# Substitutions in a nanobody against a GNAT family acetyltransferase

The target is an acetyltransferase (GNAT) family protein from Flavobacteriaceae.

Target sequence: MTINLLTTENITVEMENQMVKLFKQLNPGLQLNPLAKIMEKKNQLSLVYCQEGDQIIGMASMCTYNVFSGSKGIVEDVVVDTAYRGRGLGRQLMEKLLTIAEQKGLTEVLLFTGNHRQSAIRLYTKLGFEKSQSGMYRLKLDQN

Starting nanobody, numbered sequentially along the chain: EVQLVESGGGLVQAGGSLRLSCVASGIDVKDHALAWYRQPPGNERDWVATIEDENTYYADSVKGRFTVSRDNAKNTLYLQMNSLEPEDTATYYCWDQANNIWGQGTLVTVSS

All structures here are modelled, so every effect on binding is a prediction rather than a measurement.

## The target's Gly86 loop and Arg91

Which binds more strongly, the starting design or a variant with A33L and T50I? The starting design, by prediction, so it stays. Its Ala33 in CDR1 grazes target Ser119, while Thr50 in CDR2 rests on target Gly86 and hydrogen-bonds to its backbone. Isoleucine lacks threonine's hydroxyl, which may matter, but the variant has no reliable pose and neither substitution can be blamed alone.

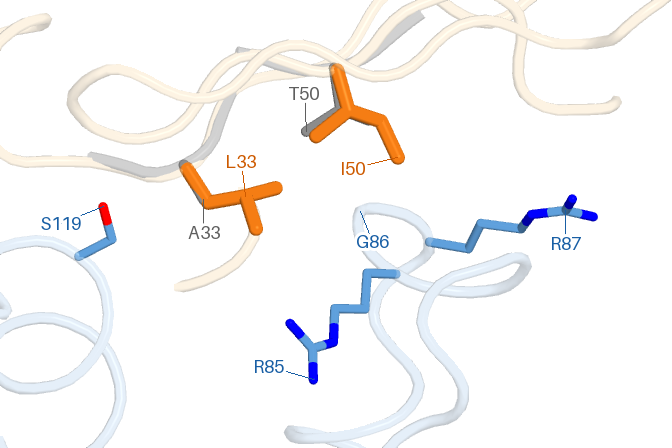
T50I and A33L are laid onto the earlier design's pose, with old side chains gray, new ones orange, and target Arg85, Gly86, Arg87 and Ser119 blue. Throughout, dashed lines are the polar contacts of just the one model drawn; the text goes by what most predictions agree on, which may be fewer bonds.

Do T50G and Q97E reduce binding? No, they are predicted to increase it, and both carry forward. Binder Gly50 gives up the hydrogen bond and hardly reaches target Gly86. In CDR3, Gln97 only leaned on target Arg91, whereas Glu97 also meets Gly88 and forms hydrogen bonds with Arg91 involving each residue's backbone. An acid beside arginine plausibly helps, though the glycine may contribute too.

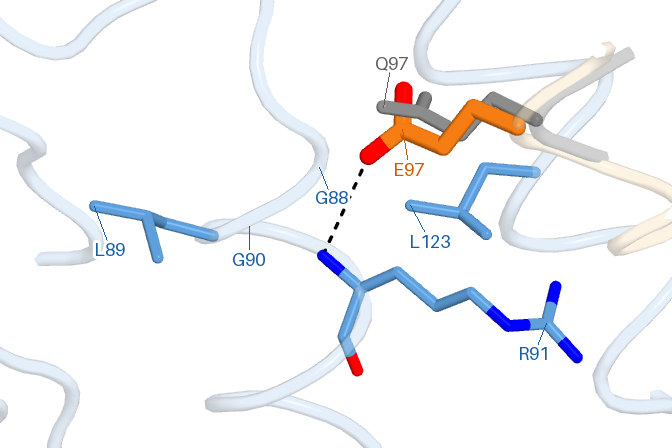
Q97E is shown with target Gly88, Arg91 and Leu123.

## Around target Arg122 and Lys126

Should a variant with H32D and N99D bind worse than the best design so far? No, it is expected to bind better, and both substitutions are kept. Binder Asp32 lies against target Arg122 as histidine did, and adds a salt bridge. Where Asn99 hydrogen-bonded to target Lys126, Asp99 forms salt bridges with both Lys126 and Arg122. Binder Asp31 loses its own bridge to Arg122, but the new acids seem to suit this basic patch.

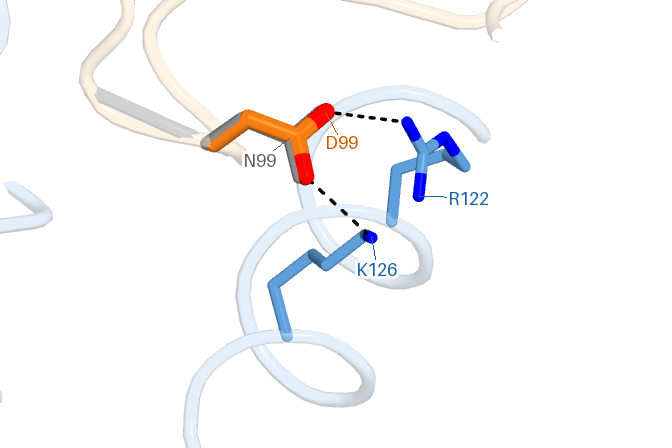
N99D is shown with target Arg122 and Lys126.

Following Y57R and D99Q, how does the binder compare with the best design so far? Its predicted binding is far worse, and no dependable pose emerges. Binder Tyr57 lay against target Arg85 and Gly86, where an arginine could meet repulsion. Neutral Gln99, meanwhile, cannot keep the aspartate's salt bridges.

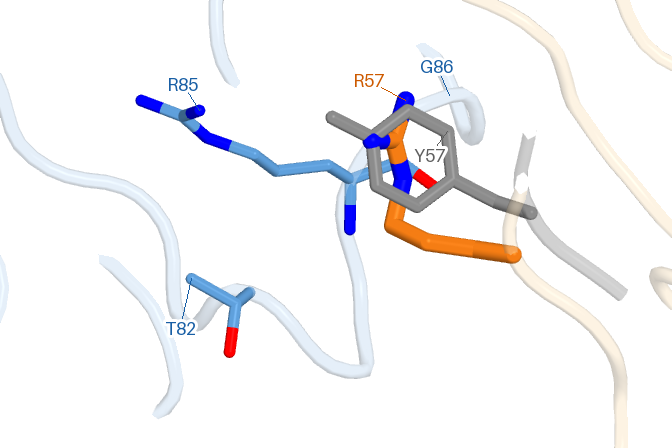
Y57R is shown with target Thr82, Arg85 and Gly86.

After D31Y and A98Q, does the nanobody bind more or less avidly? Much less avidly, the prediction says. Binder Asp31 touched target Arg122 and shared a backbone hydrogen bond with Ser119. Binder Ala98 sat against target Arg122 and Lys126, its backbone bonded to Arg91. Larger side chains may crowd these spots, but the variant cannot be placed well enough to tell.

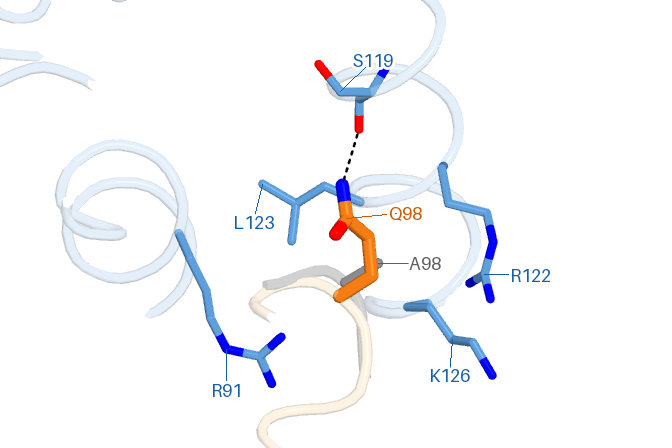
A98Q is shown with target Arg91, Arg122 and Lys126.

Which ranks higher, the best design so far or its variant with I27E and D32Y? The best design so far is computed to bind more strongly. Binder Ile27 only brushed target Arg122, and Glu27 forms a salt bridge to it, as Asp96 now does. Binder Ala98 also gains contact with target Leu123. However, Tyr32 touches Arg122 without the former salt bridge, and Asp31 no longer rests there. The placement of a charge may matter more than simply adding bridges.

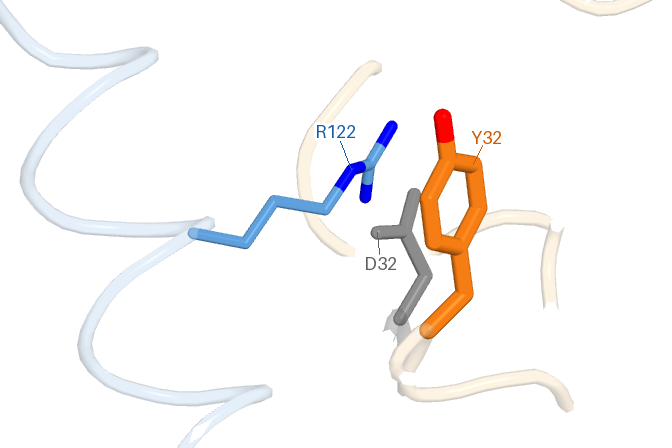
D32Y is shown beside target Arg122.

Do D32Q and E97W weaken binding? Yes, predicted binding falls sharply, with no trustworthy pose. The binder loses the acid paired with target Arg122 and the acid beside target Arg91. Poorer charge matching is a likely cause, perhaps compounded by tryptophan's bulk.

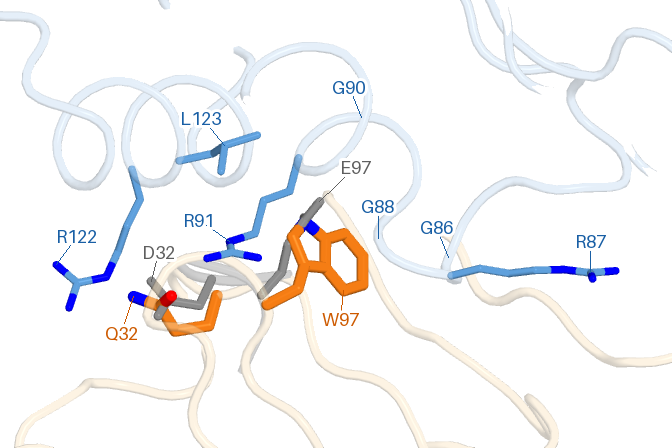
E97W and D32Q are shown with target Gly88, Arg91 and Arg122.

Should we expect weaker binding from D32Y with E52D? Yes, far weaker in the model, which settles on no convincing pose. Binder Tyr32 cannot form a salt bridge to target Arg122. In CDR2, Glu52 hydrogen-bonded to target Ser119, and aspartate, though equally charged, may be too short to reach.

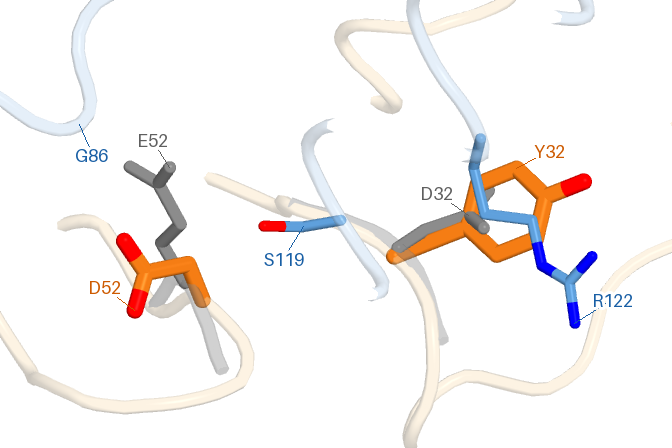
D32Y and E52D are shown with target Gly86, Ser119 and Arg122.

How does a variant with D32Y and N100D compare? It is predicted to bind worse than the best design so far. Binder Asn100 scarcely met target Arg91, and Asp100 now presses against it in a salt bridge. Yet Tyr32 keeps only packing with target Arg122, and Asp99 loses its bridge there too. Hydrogen bonds from binder Tyr37 to target Arg87 and from binder Ala98 to target Arg91 also vanish. The new pairing apparently cannot repay these losses.

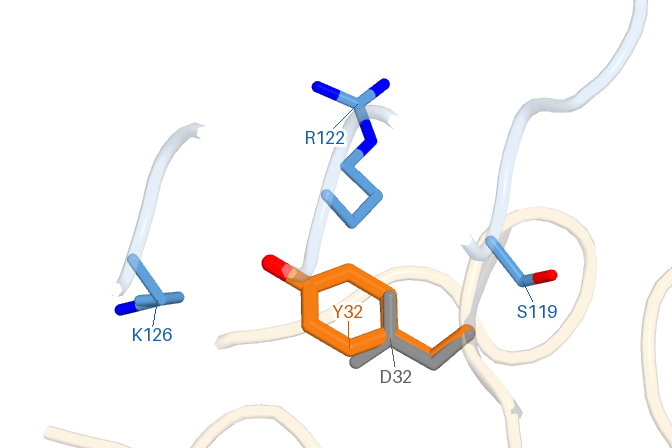
D32Y is shown with target Ser119, Arg122 and Lys126.

## Between target Ser119 and Gly86

With A35M and E52L, is binding more or less avid? Less avid, according to the model. Binder Ala35 barely reached target Gly86, whereas Met35 lies along Gly86, Arg87 and Gly88. Binder Leu52 loses glutamate's hydrogen bond to target Ser119 and only skims that residue and Gly86. The added packing may be a poor trade for the polar contact.

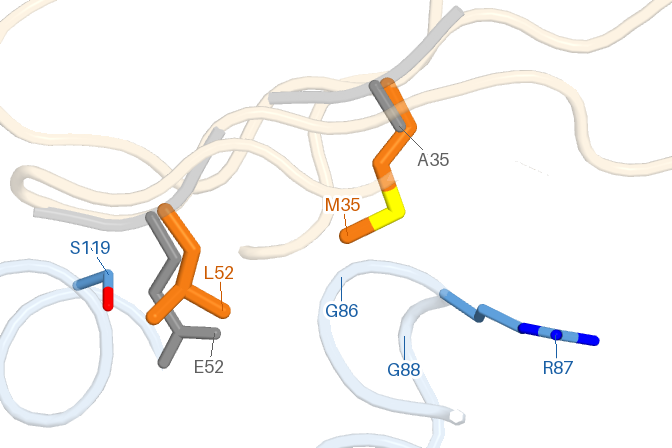
A35M and E52L are shown with target Gly86, Arg87, Gly88 and Ser119.

Which holds the target better, a variant with E52L and Y57Q or the best design so far? The latter, by a wide predicted margin. Leucine again cannot hydrogen-bond to target Ser119, and glutamine removes the ring that covered target Arg85 and Gly86. Both losses could matter, although the variant's pose is too uncertain to show how.

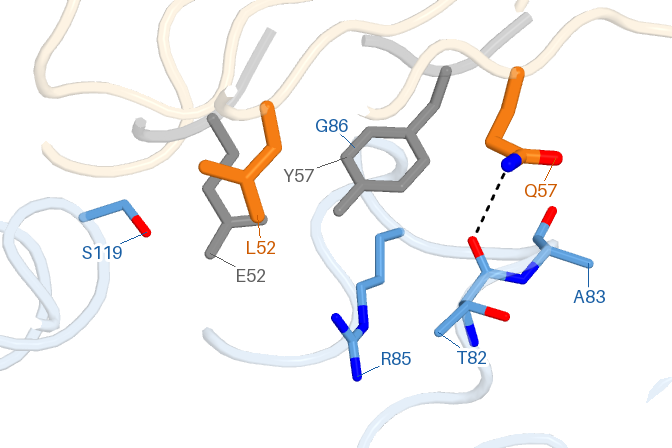
Y57Q and E52L are shown with target Arg85, Gly86 and Ser119.

Do D31S and A33L reduce binding? No, computed binding improves, and this variant becomes the best design so far. Binder Ser31 keeps the backbone hydrogen bond with target Ser119 and the contact with Arg122, neither of which requires an acid. Where Ala33 grazed Ser119, Leu33 settles against target Gly86. Binder Glu97 also gains contact with target Leu123, and binder Asn100 with target Arg91. Leucine may fill a gap here. Its earlier setback alongside T50I suggests that context matters, though no variant isolates it.

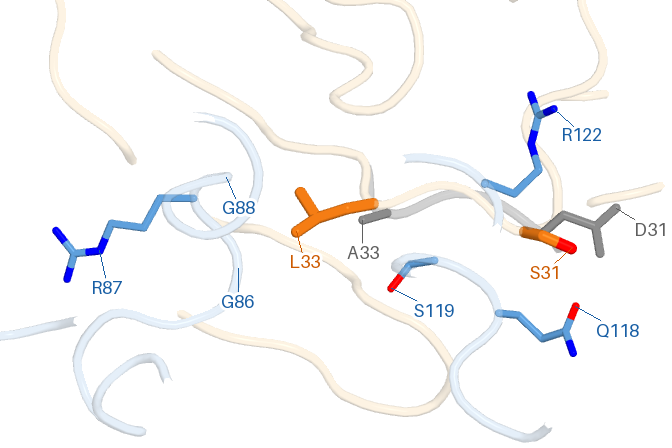
D31S and A33L are shown with target Gly86, Ser119 and Arg122.

Should D28W with E52N bind worse than this updated design? Yes, it is expected to bind far worse, and its placement is unresolved. Binder Asp28 hydrogen-bonded to target Arg122 through its backbone, so that contact does not readily explain a side-chain effect. Binder Asn52 is shorter than glutamate and may miss target Serine119's hydroxyl.

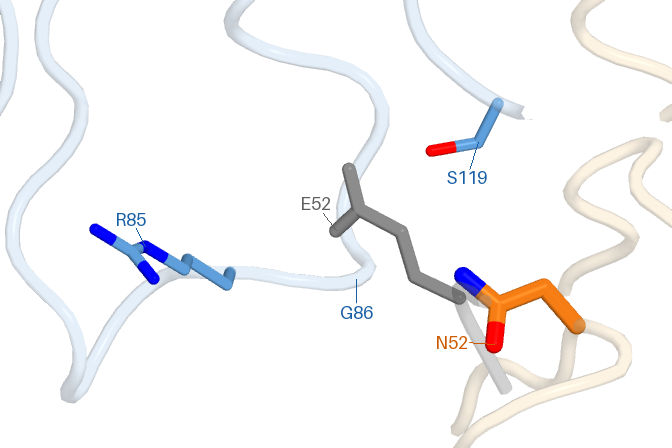
E52N is shown with target Arg85, Gly86 and Ser119.

## The Gly86 loop and neighboring helices

Following L33F and G50Y, how does the binder fare against the best design so far? Far worse in predicted binding, without a credible pose. Binder Leu33 rested on target Gly86 and Gly50 just reached it, so two aromatic rings may overfill the space beside this loop.

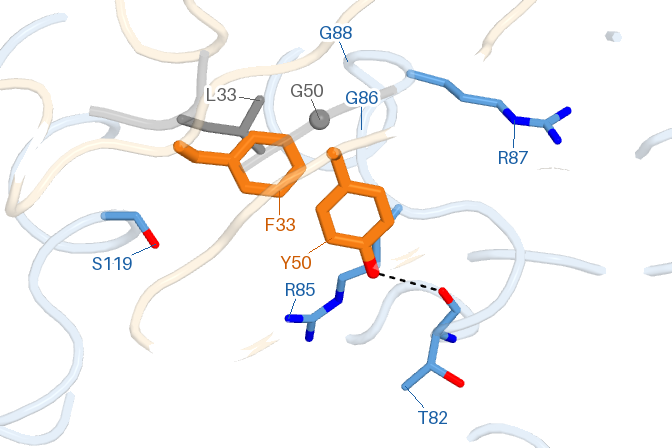
L33F and G50Y are shown with target Arg85, Gly86, Arg87 and Gly88.

After A35Y and E97D, does the nanobody bind more or less avidly? Much less avidly, by prediction, and no clear pose is found. Binder Tyr35 puts a large ring where alanine brushed target Gly86. Asp97 keeps the charge but may lack the reach that let glutamate contact target Gly88, Arg91 and Leu123.

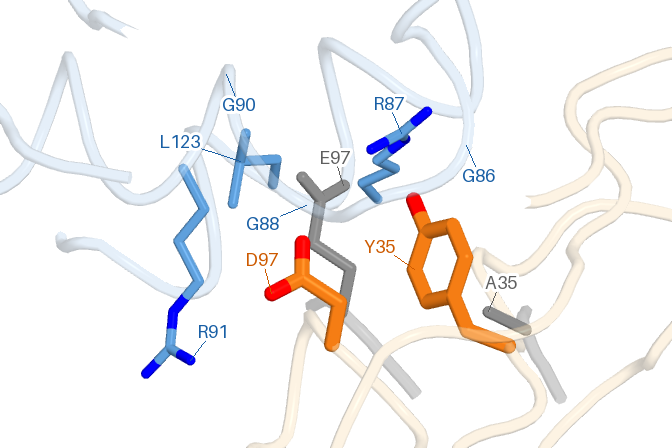
E97D and A35Y are shown with target Gly86, Gly88, Arg91 and Leu123.

Which is stronger, the best design so far or a variant with G50L and A98I? The best design so far is modelled as much stronger. Both substitutions enlarge small binder residues, Gly50 near target Gly86 and Ala98 against target Arg122 and Lys126. Crowding is a reasonable guess, with no reliable pose to confirm it.

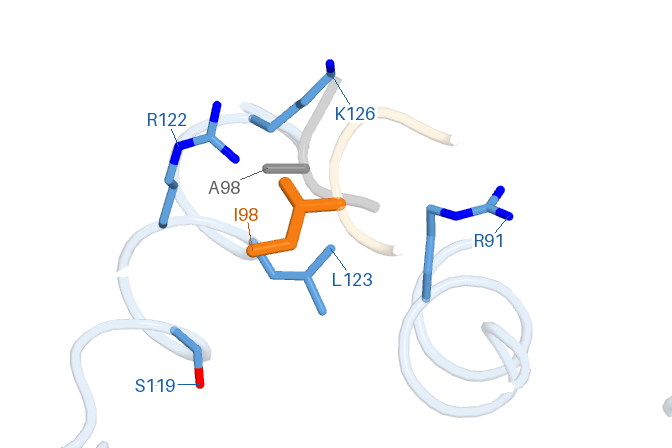
A98I is shown with target Arg91, Arg122 and Lys126.

## The whole interface

The best design overall carries D31S, H32D, A33L, T50G, Q97E and N99D. It is predicted to bind far better than the start, with moderate confidence in its modelled interface.

Final sequence: EVQLVESGGGLVQAGGSLRLSCVASGIDVKSDLLAWYRQPPGNERDWVAGIEDENTYYADSVKGRFTVSRDNAKNTLYLQMNSLEPEDTATYYCWDEADNIWGQGTLVTVSS

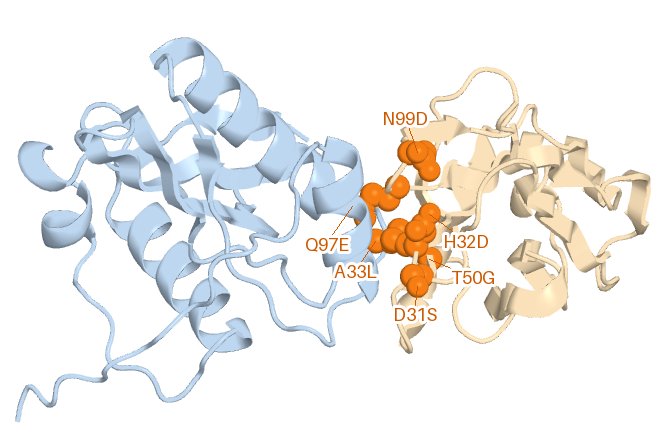
The final complex shows the target in pale blue and the binder in pale orange, with side chains that differ from the start as orange spheres.

What does this target want from a binder? Substitutions came in pairs, so preferences at single positions are inferences. The predictions favor well-placed acids facing the target's basic helices: binder Asp32 at target Arg122, Asp99 at Lys126, and the longer Glu97 at Arg91. They also favor keeping binder Glu52, which joins Asp53 in hydrogen-bonding to target Ser119.

Along the target's Arg85 to Gly88 loop, the favored binder offers Leu33 and aromatic Tyr57, supported by Tyr37, Trp47 and Trp95, which were never varied. Small side chains are favored at binder positions 31, 35, 50 and 98. The predictions argue against adding bulk at those sites, neutralizing Asp32 or Asp99, shortening or neutralizing Glu52 or Glu97, and trading the salt bridge at position 32 for one elsewhere.